Researcher: The target is sensory rhodopsin transducer: MTGKHTWAIPEGYIPEESTGPEPEMESHETVCVLNTTDEDATIELTCYFTDREPVGPYELTVPAERTRHFRFNELEDPEPIPKGEDFASVIESDVPVVCQHTRLDSRQAENALLTTMAHPGE

The starting nanobody, numbered sequentially, is: EVQLVESGGGLVQPGGSLRLSCAASGFTFSYRLMSWVRQAPGKGLEWIGRILSDGDTEYNPSLESLVTISRDNSKNTLYLQMNSLRAEDTATYYCARFLGRLRLYPSEKSYWGQGTTVTVSS

Modelled complex:
Amino acid sequence: MTGKHTWAIPEGYIPEESTGPEPEMESHETVCVLNTTDEDATIELTCYFTDREPVGPYELTVPAERTRHFRFNELEDPEPIPKGEDFASVIESDVPVVCQHTRLDSRQAENALLTTMAHPGE
Amino acid sequence: EVQLVESGGGLVQPGGSLRLSCAASGFTFSYRLMSWVRQAPGKGLEWIGRILSDGDTEYNPSLESLVTISRDNSKNTLYLQMNSLRAEDTATYYCARFLGRLRLYPSEKSYWGQGTTVTVSS
Repeated sequence: MTGKHTWAIPEGYIPEESTGPEPEMESHETVCVLNTTDEDATIELTCYFTDREPVGPYELTVPAERTRHFRFNELEDPEPIPKGEDFASVIESDVPVVCQHTRLDSRQAENALLTTMAHPGE
Repeated sequence: EVQLVESGGGLVQPGGSLRLSCAASGFTFSYRLMSWVRQAPGKGLEWIGRILSDGDTEYNPSLESLVTISRDNSKNTLYLQMNSLRAEDTATYYCARFLGRLRLYPSEKSYWGQGTTVTVSS
């Protein structure tokens, strides 16, 4: 069985500024989710901060046998994730999924890219 | 159509043991995280625990010594083993398909059985 029900991404930061064409080159933080099961995945994401209470859940859906990419910049309910602040996230799914984290920092034209697999839970 | 049907409830003496079953249909059981919840007469819902698709479990700390959750994916069946039962364990017991924990982030996308009643009495 591919995937896990729980994942953590202990790094998160949305740069406040961007260069280049929108929306492609907007600075962003993304969680990428692969659902290889034949069931739709319902996902709850919770954000953790350095000095305040966690916020969430943010509800995400990935259809059966599909992948979806969710920009943290675009999460709004229950509240937008603040730019310019460190955060981390815990991701829970009702079916096994695989999670990856990416960042584009386009504050300068040279761009900076960062990616890693999320840390799988037990 | 998702269906969850609990069975195995009844009258049991204090100190006794009981195993509840939950027959699942209408979805791919083997991928789904599953939970047990109970409600004592006149009380609110109490989360007992959950079991992941790979068999890993998490329990309400106050009940952890009394219960064991297991699953048989070949029979689409969820189990709750209860030992050393006390009068306060008298409740209606529900199997549920839902993502969150009741105390942290309850989910609207939950499915519940009709429940099975356990009475612990001399």

Modeller: All structures and binding effects here are computed predictions, not measurements.

Researcher: Would one anticipate the binder's L33Q mutant, in CDR1, to bind less well than the starting design?

Modeller: Yes, weaker binding is anticipated. Leu33 makes a backbone-to-backbone hydrogen bond with target Asp94, and the mutant cannot be placed reliably. Glutamine has the same backbone, so that bond alone doesn't explain the loss. The start remains the parent, the design each mutation builds on.

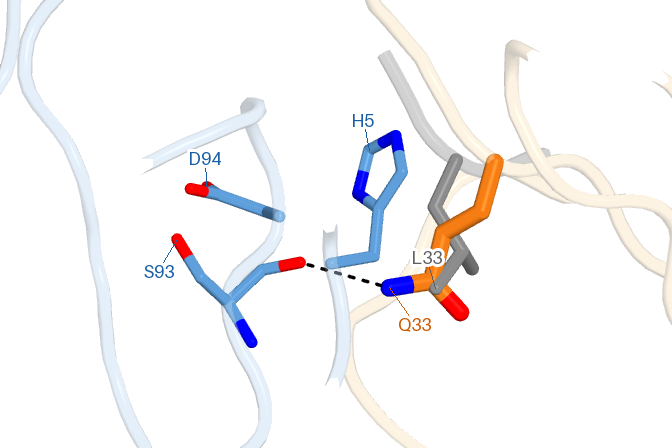
L33Q near target His5, Ser93 and Asp94, with the old side chain gray, the new one orange and target residues blue. Each close-up shows one of several predicted models, with close polar atoms joined by dashes; the text goes by what most predictions agree on, which may be fewer bonds.

Researcher: Rank R50N in CDR2 plus S107N in CDR3 against the parent: which binds more strongly?

Modeller: The parent is predicted to. Its Arg50 forms a salt bridge with target Glu92, while its Ser107 has no lasting contact. The mutant's pose is uncertain. Losing the charge pair is a plausible cause, but the two mutations aren't separated.

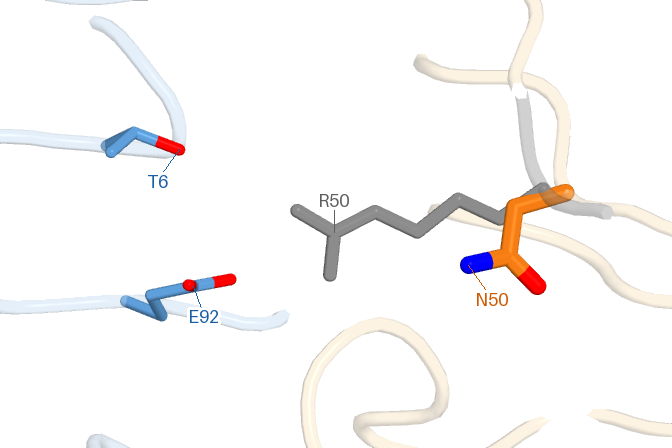
R50N beside target Thr6 and Glu92.

Researcher: I'm thinking about Y105F in CDR3. Worth it?

Modeller: Probably not; binding is predicted to fall. Tyr105 rests against target Pro57. Phenylalanine keeps the ring and drops the hydroxyl, so polarity may matter here, though there is no dependable mutant pose to show why.

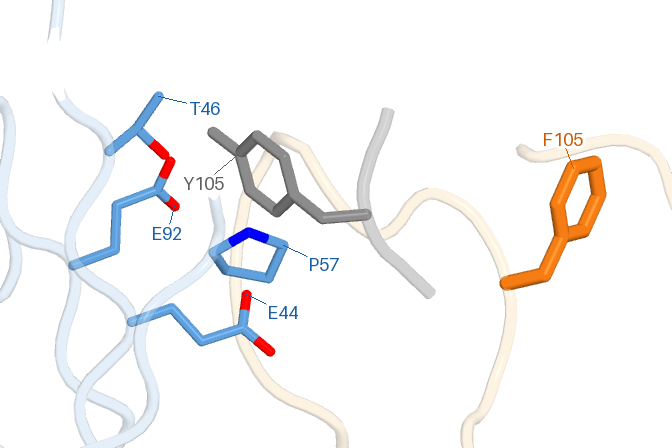
Y105F laid onto the parent's pose, near target Glu44, Thr46, Pro57 and Glu92.

Researcher: How would T28Y in CDR1, together with Y105S, change engagement with the target?

Modeller: It weakens predicted engagement. The parent's Thr28 hydrogen-bonds to target Asp38 and Glu39. A bulky tyrosine may not fit that loop, and serine at 105 removes the ring that meets target Pro57. The mutant has no clear placement, and either change could be responsible.

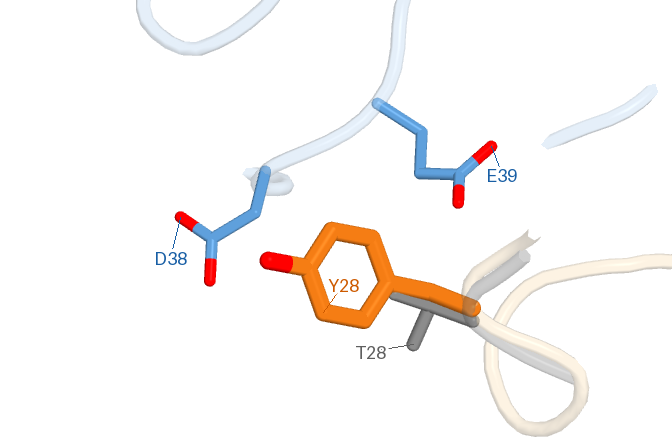
T28Y beside target Asp38 and Glu39.

Researcher: Would one anticipate Y105K to bind less well than the parent?

Modeller: No; one would anticipate better binding. Lys105 gives up the packing against target Pro57 and finds no steady partner, so direct contacts don't explain the gain. Its positive charge may suit this acidic target at longer range. This mutant becomes the parent.

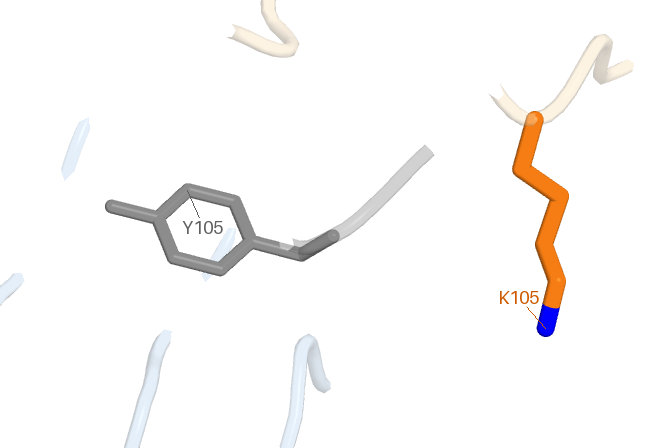
Y105K with the old binder laid onto the new pose, and no target residue close enough to draw.

Researcher: Rank L52E in CDR2 plus R101Y in CDR3 against that parent.

Modeller: The parent is predicted to bind far more strongly. Its Leu52 lies against target His5, and its Arg101 pairs with target Glu92. The mutant has no trustworthy pose. Adding an acid while removing a base probably suits an acidic surface poorly, though neither mutation can be blamed alone.

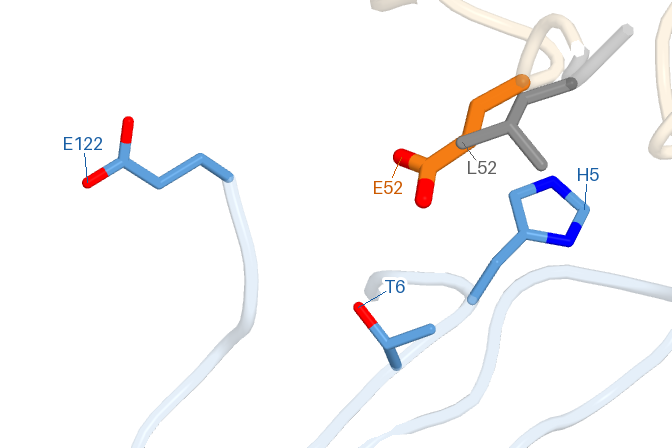
L52E near target His5, Thr6 and Glu122.

Researcher: I'm thinking about L33Y for the binder. Worth it?

Modeller: Probably not; binding is predicted to fall sharply. In this parent, Leu33 packs against target Asp94 as well as making the backbone bond, while the mutant cannot be positioned with confidence. Since glutamine also loses, I infer that the site favors leucine's size and nonpolar character.

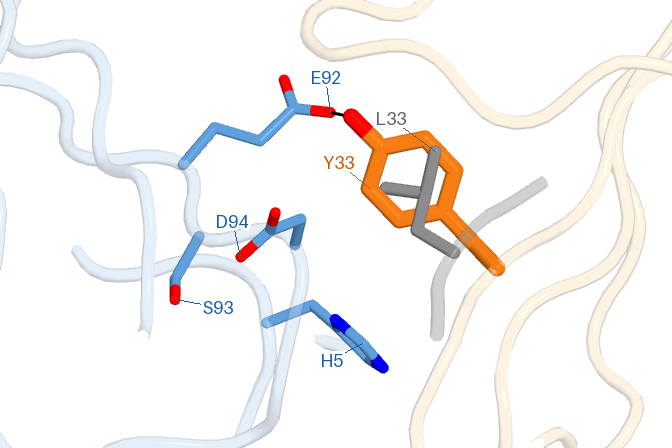
L33Y near target His5, Glu92, Ser93 and Asp94.

Researcher: How would R32S, in CDR1, change engagement?

Modeller: It leaves predicted engagement about the same. Arg32 forms salt bridges with target Glu39 and Asp94, bonds to the backbone of Asp40, and packs against Glu39 and Val95. Serine only grazes target His5, Asp94 and Val95. However, binder Arg97 takes over both salt bridges, which may compensate. The parent stays.

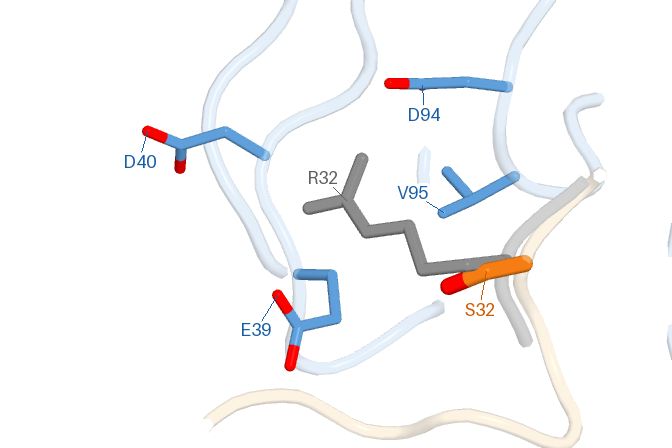
R32S near target Glu39, Asp40, Asp94 and Val95.

Researcher: Would one anticipate T28V to bind less well than the parent?

Modeller: Yes, weaker binding is anticipated. Valine keeps threonine's packing and backbone hydrogen bond with target Glu39, but loses the side-chain bonds to Asp38 and Glu39. Binder Tyr31 gains packing against that glutamate without making up the difference. Valine and threonine are similar in shape, so the hydroxyl probably matters.

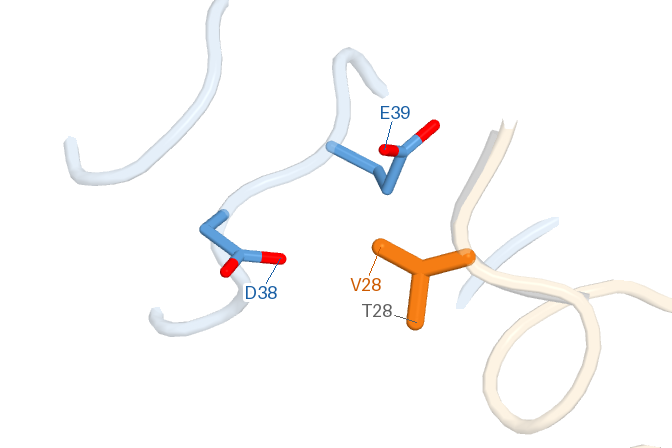
T28V beside target Asp38 and Glu39.

Researcher: Rank K105R plus K109N, both in CDR3, against the parent: which is stronger?

Modeller: The mutant appears far stronger in the predictions. The parent's Lys109 only leans on target Thr42, whereas Asn109 keeps that contact and hydrogen-bonds to Thr42 and Glu59, both on target strands. Binder Tyr31 also gains contact with target Pro96, while position 105 still lacks a stable partner. The short amide may fit those strands well, but the credit belongs to the pair, and both carry forward.

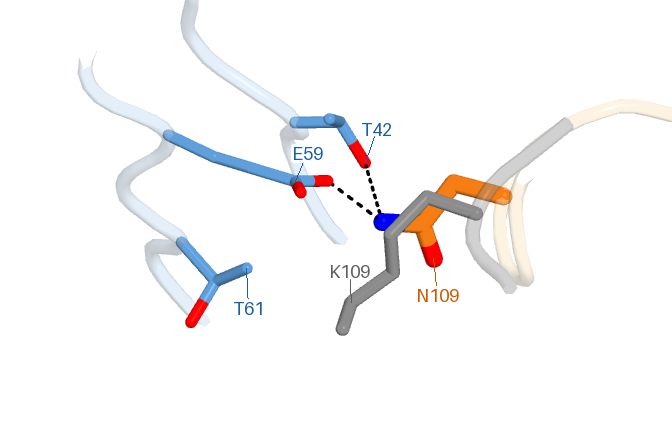
K109N near target Thr42, Glu59 and Thr61.

Researcher: I'm thinking about G100S in CDR3. Worth it?

Modeller: Not for binding; little change is expected. Glycine and serine both just brush target Glu44, so a small side chain seems tolerated without adding anything. The parent keeps Gly100.

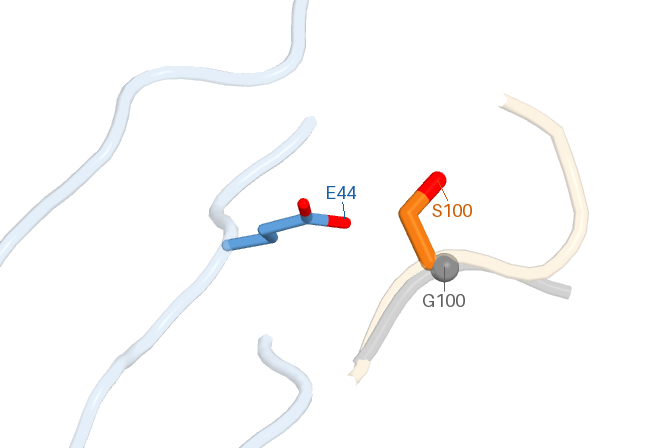
G100S beside target Glu44.

Researcher: How would R101H change the binder's engagement?

Modeller: It weakens modelled engagement. Arg101 forms a salt bridge with Glu92 on a target strand, while histidine makes no persistent contact. Being shorter and mostly neutral, it probably lacks both the reach and the charge.

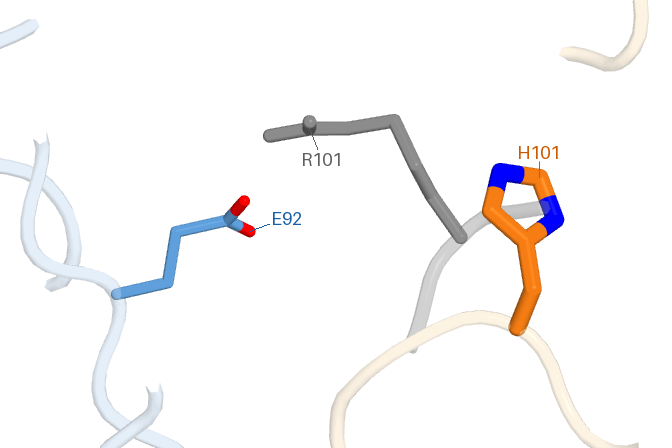
R101H beside target Glu92.

Researcher: Would one anticipate Y31D, in CDR1, to bind less well than the parent?

Modeller: Yes, one would anticipate weaker binding. Tyr31 covers target loop residues Thr37, Val95 and Pro96. Aspartate keeps only the Thr37 contact and sits close to target Asp38. Lost nonpolar packing and repulsion between the acids probably both contribute.

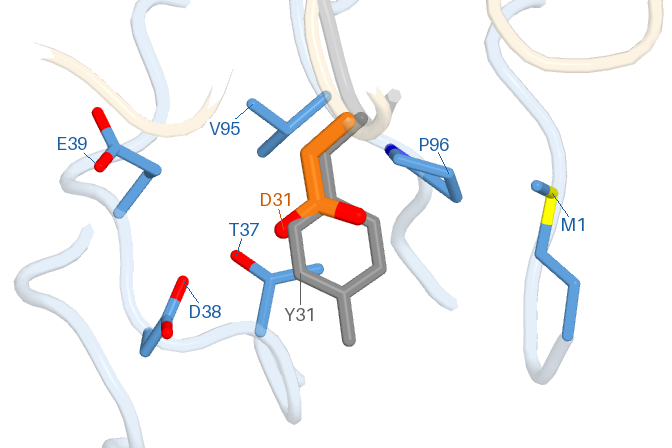
Y31D near target Thr37, Asp38, Val95 and Pro96.

Researcher: Rank L99K plus G100Y, in CDR3, against the parent.

Modeller: The parent is expected to bind much more strongly. Its Leu99 nestles among target Ile43, Glu44, Glu92, Ser93 and Asp94, and its Gly100 skims Glu44. No reliable pose emerges for the mutant. Lysine may fit poorly despite the nearby acids, or tyrosine may crowd a spot that tolerates serine; the pair leaves this open.

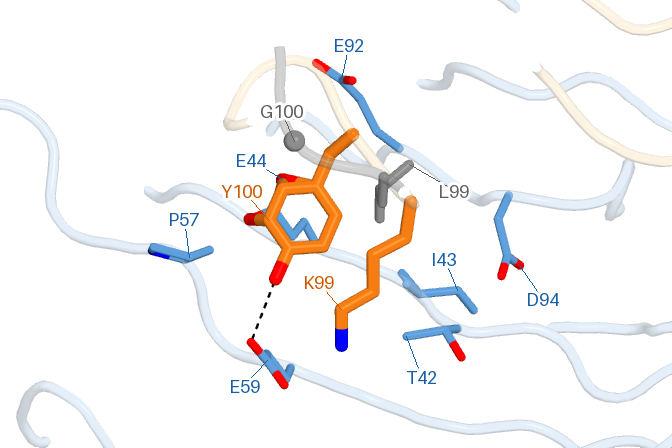
L99K and G100Y near target residues including Ile43, Glu44, Glu92 and Asp94.

Researcher: I'm thinking about R32H for the binder. Worth it?

Modeller: Probably, yes. A gain in binding is predicted. His32 hydrogen-bonds to target Glu39 and keeps the packing against Glu39 and Val95, while arginine's salt bridges and its bond to the target's Asp40 backbone disappear. As with serine, a charge here seems dispensable. A compact ring may fit better, though the contacts don't fully explain the gain. R32H is kept.

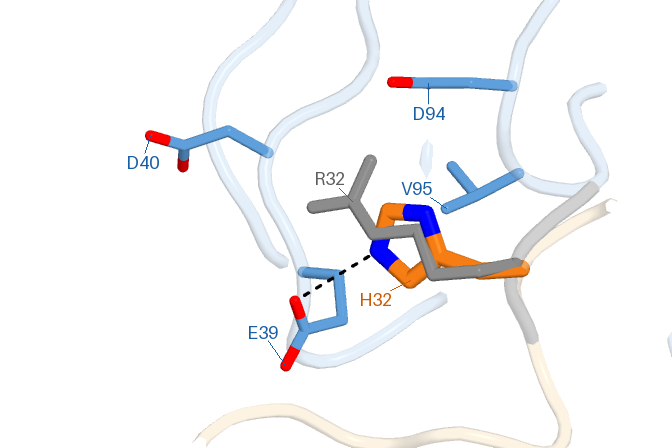
R32H near target Glu39, Asp40, Asp94 and Val95.

Researcher: Which design is best overall?

Modeller: The one carrying R32H, Y105R and K109N relative to the start: EVQLVESGGGLVQPGGSLRLSCAASGFTFSYHLMSWVRQAPGKGLEWIGRILSDGDTEYNPSLESLVTISRDNSKNTLYLQMNSLRAEDTATYYCARFLGRLRLRPSENSYWGQGTTVTVSS

It is predicted to bind far better than the start, with a confidently modelled interface. In this complex, binder Arg105 also forms a salt bridge with target Glu44.

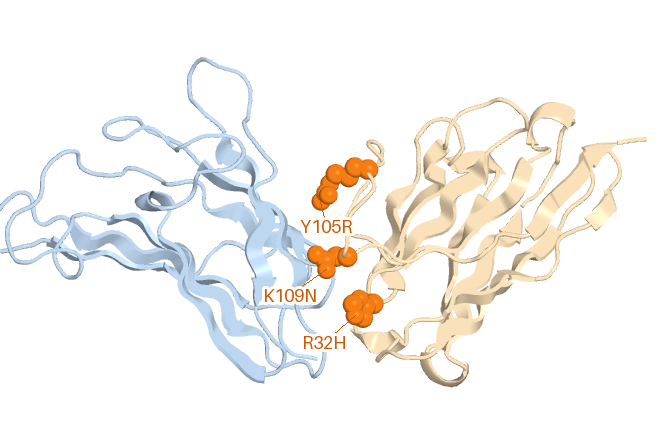
The whole final complex, with the target pale blue, the binder pale orange and side chains that differ from the start as orange spheres.

Researcher: What does this target want from a binder?

Modeller: The predictions favor meeting its acidic surface with well-placed positive charges and hydrogen bonds. On the binder, that means arginines at 50 and 101 facing target Glu92, and a basic residue at 105. Compact polar groups suit other sites: Thr28 for target Asp38 and Glu39, His32 for Glu39, and probably Asn109 for Thr42 and Glu59.

For packing, they favor an aromatic ring at binder position 31 and leucine at 33. Leu52 and Leu99 also look worth keeping, though that evidence comes from double mutants. They disfavor adding acids near the target's acids, removing the hydroxyl at 28, dropping the charge at 101, and putting glutamine or tyrosine at 33.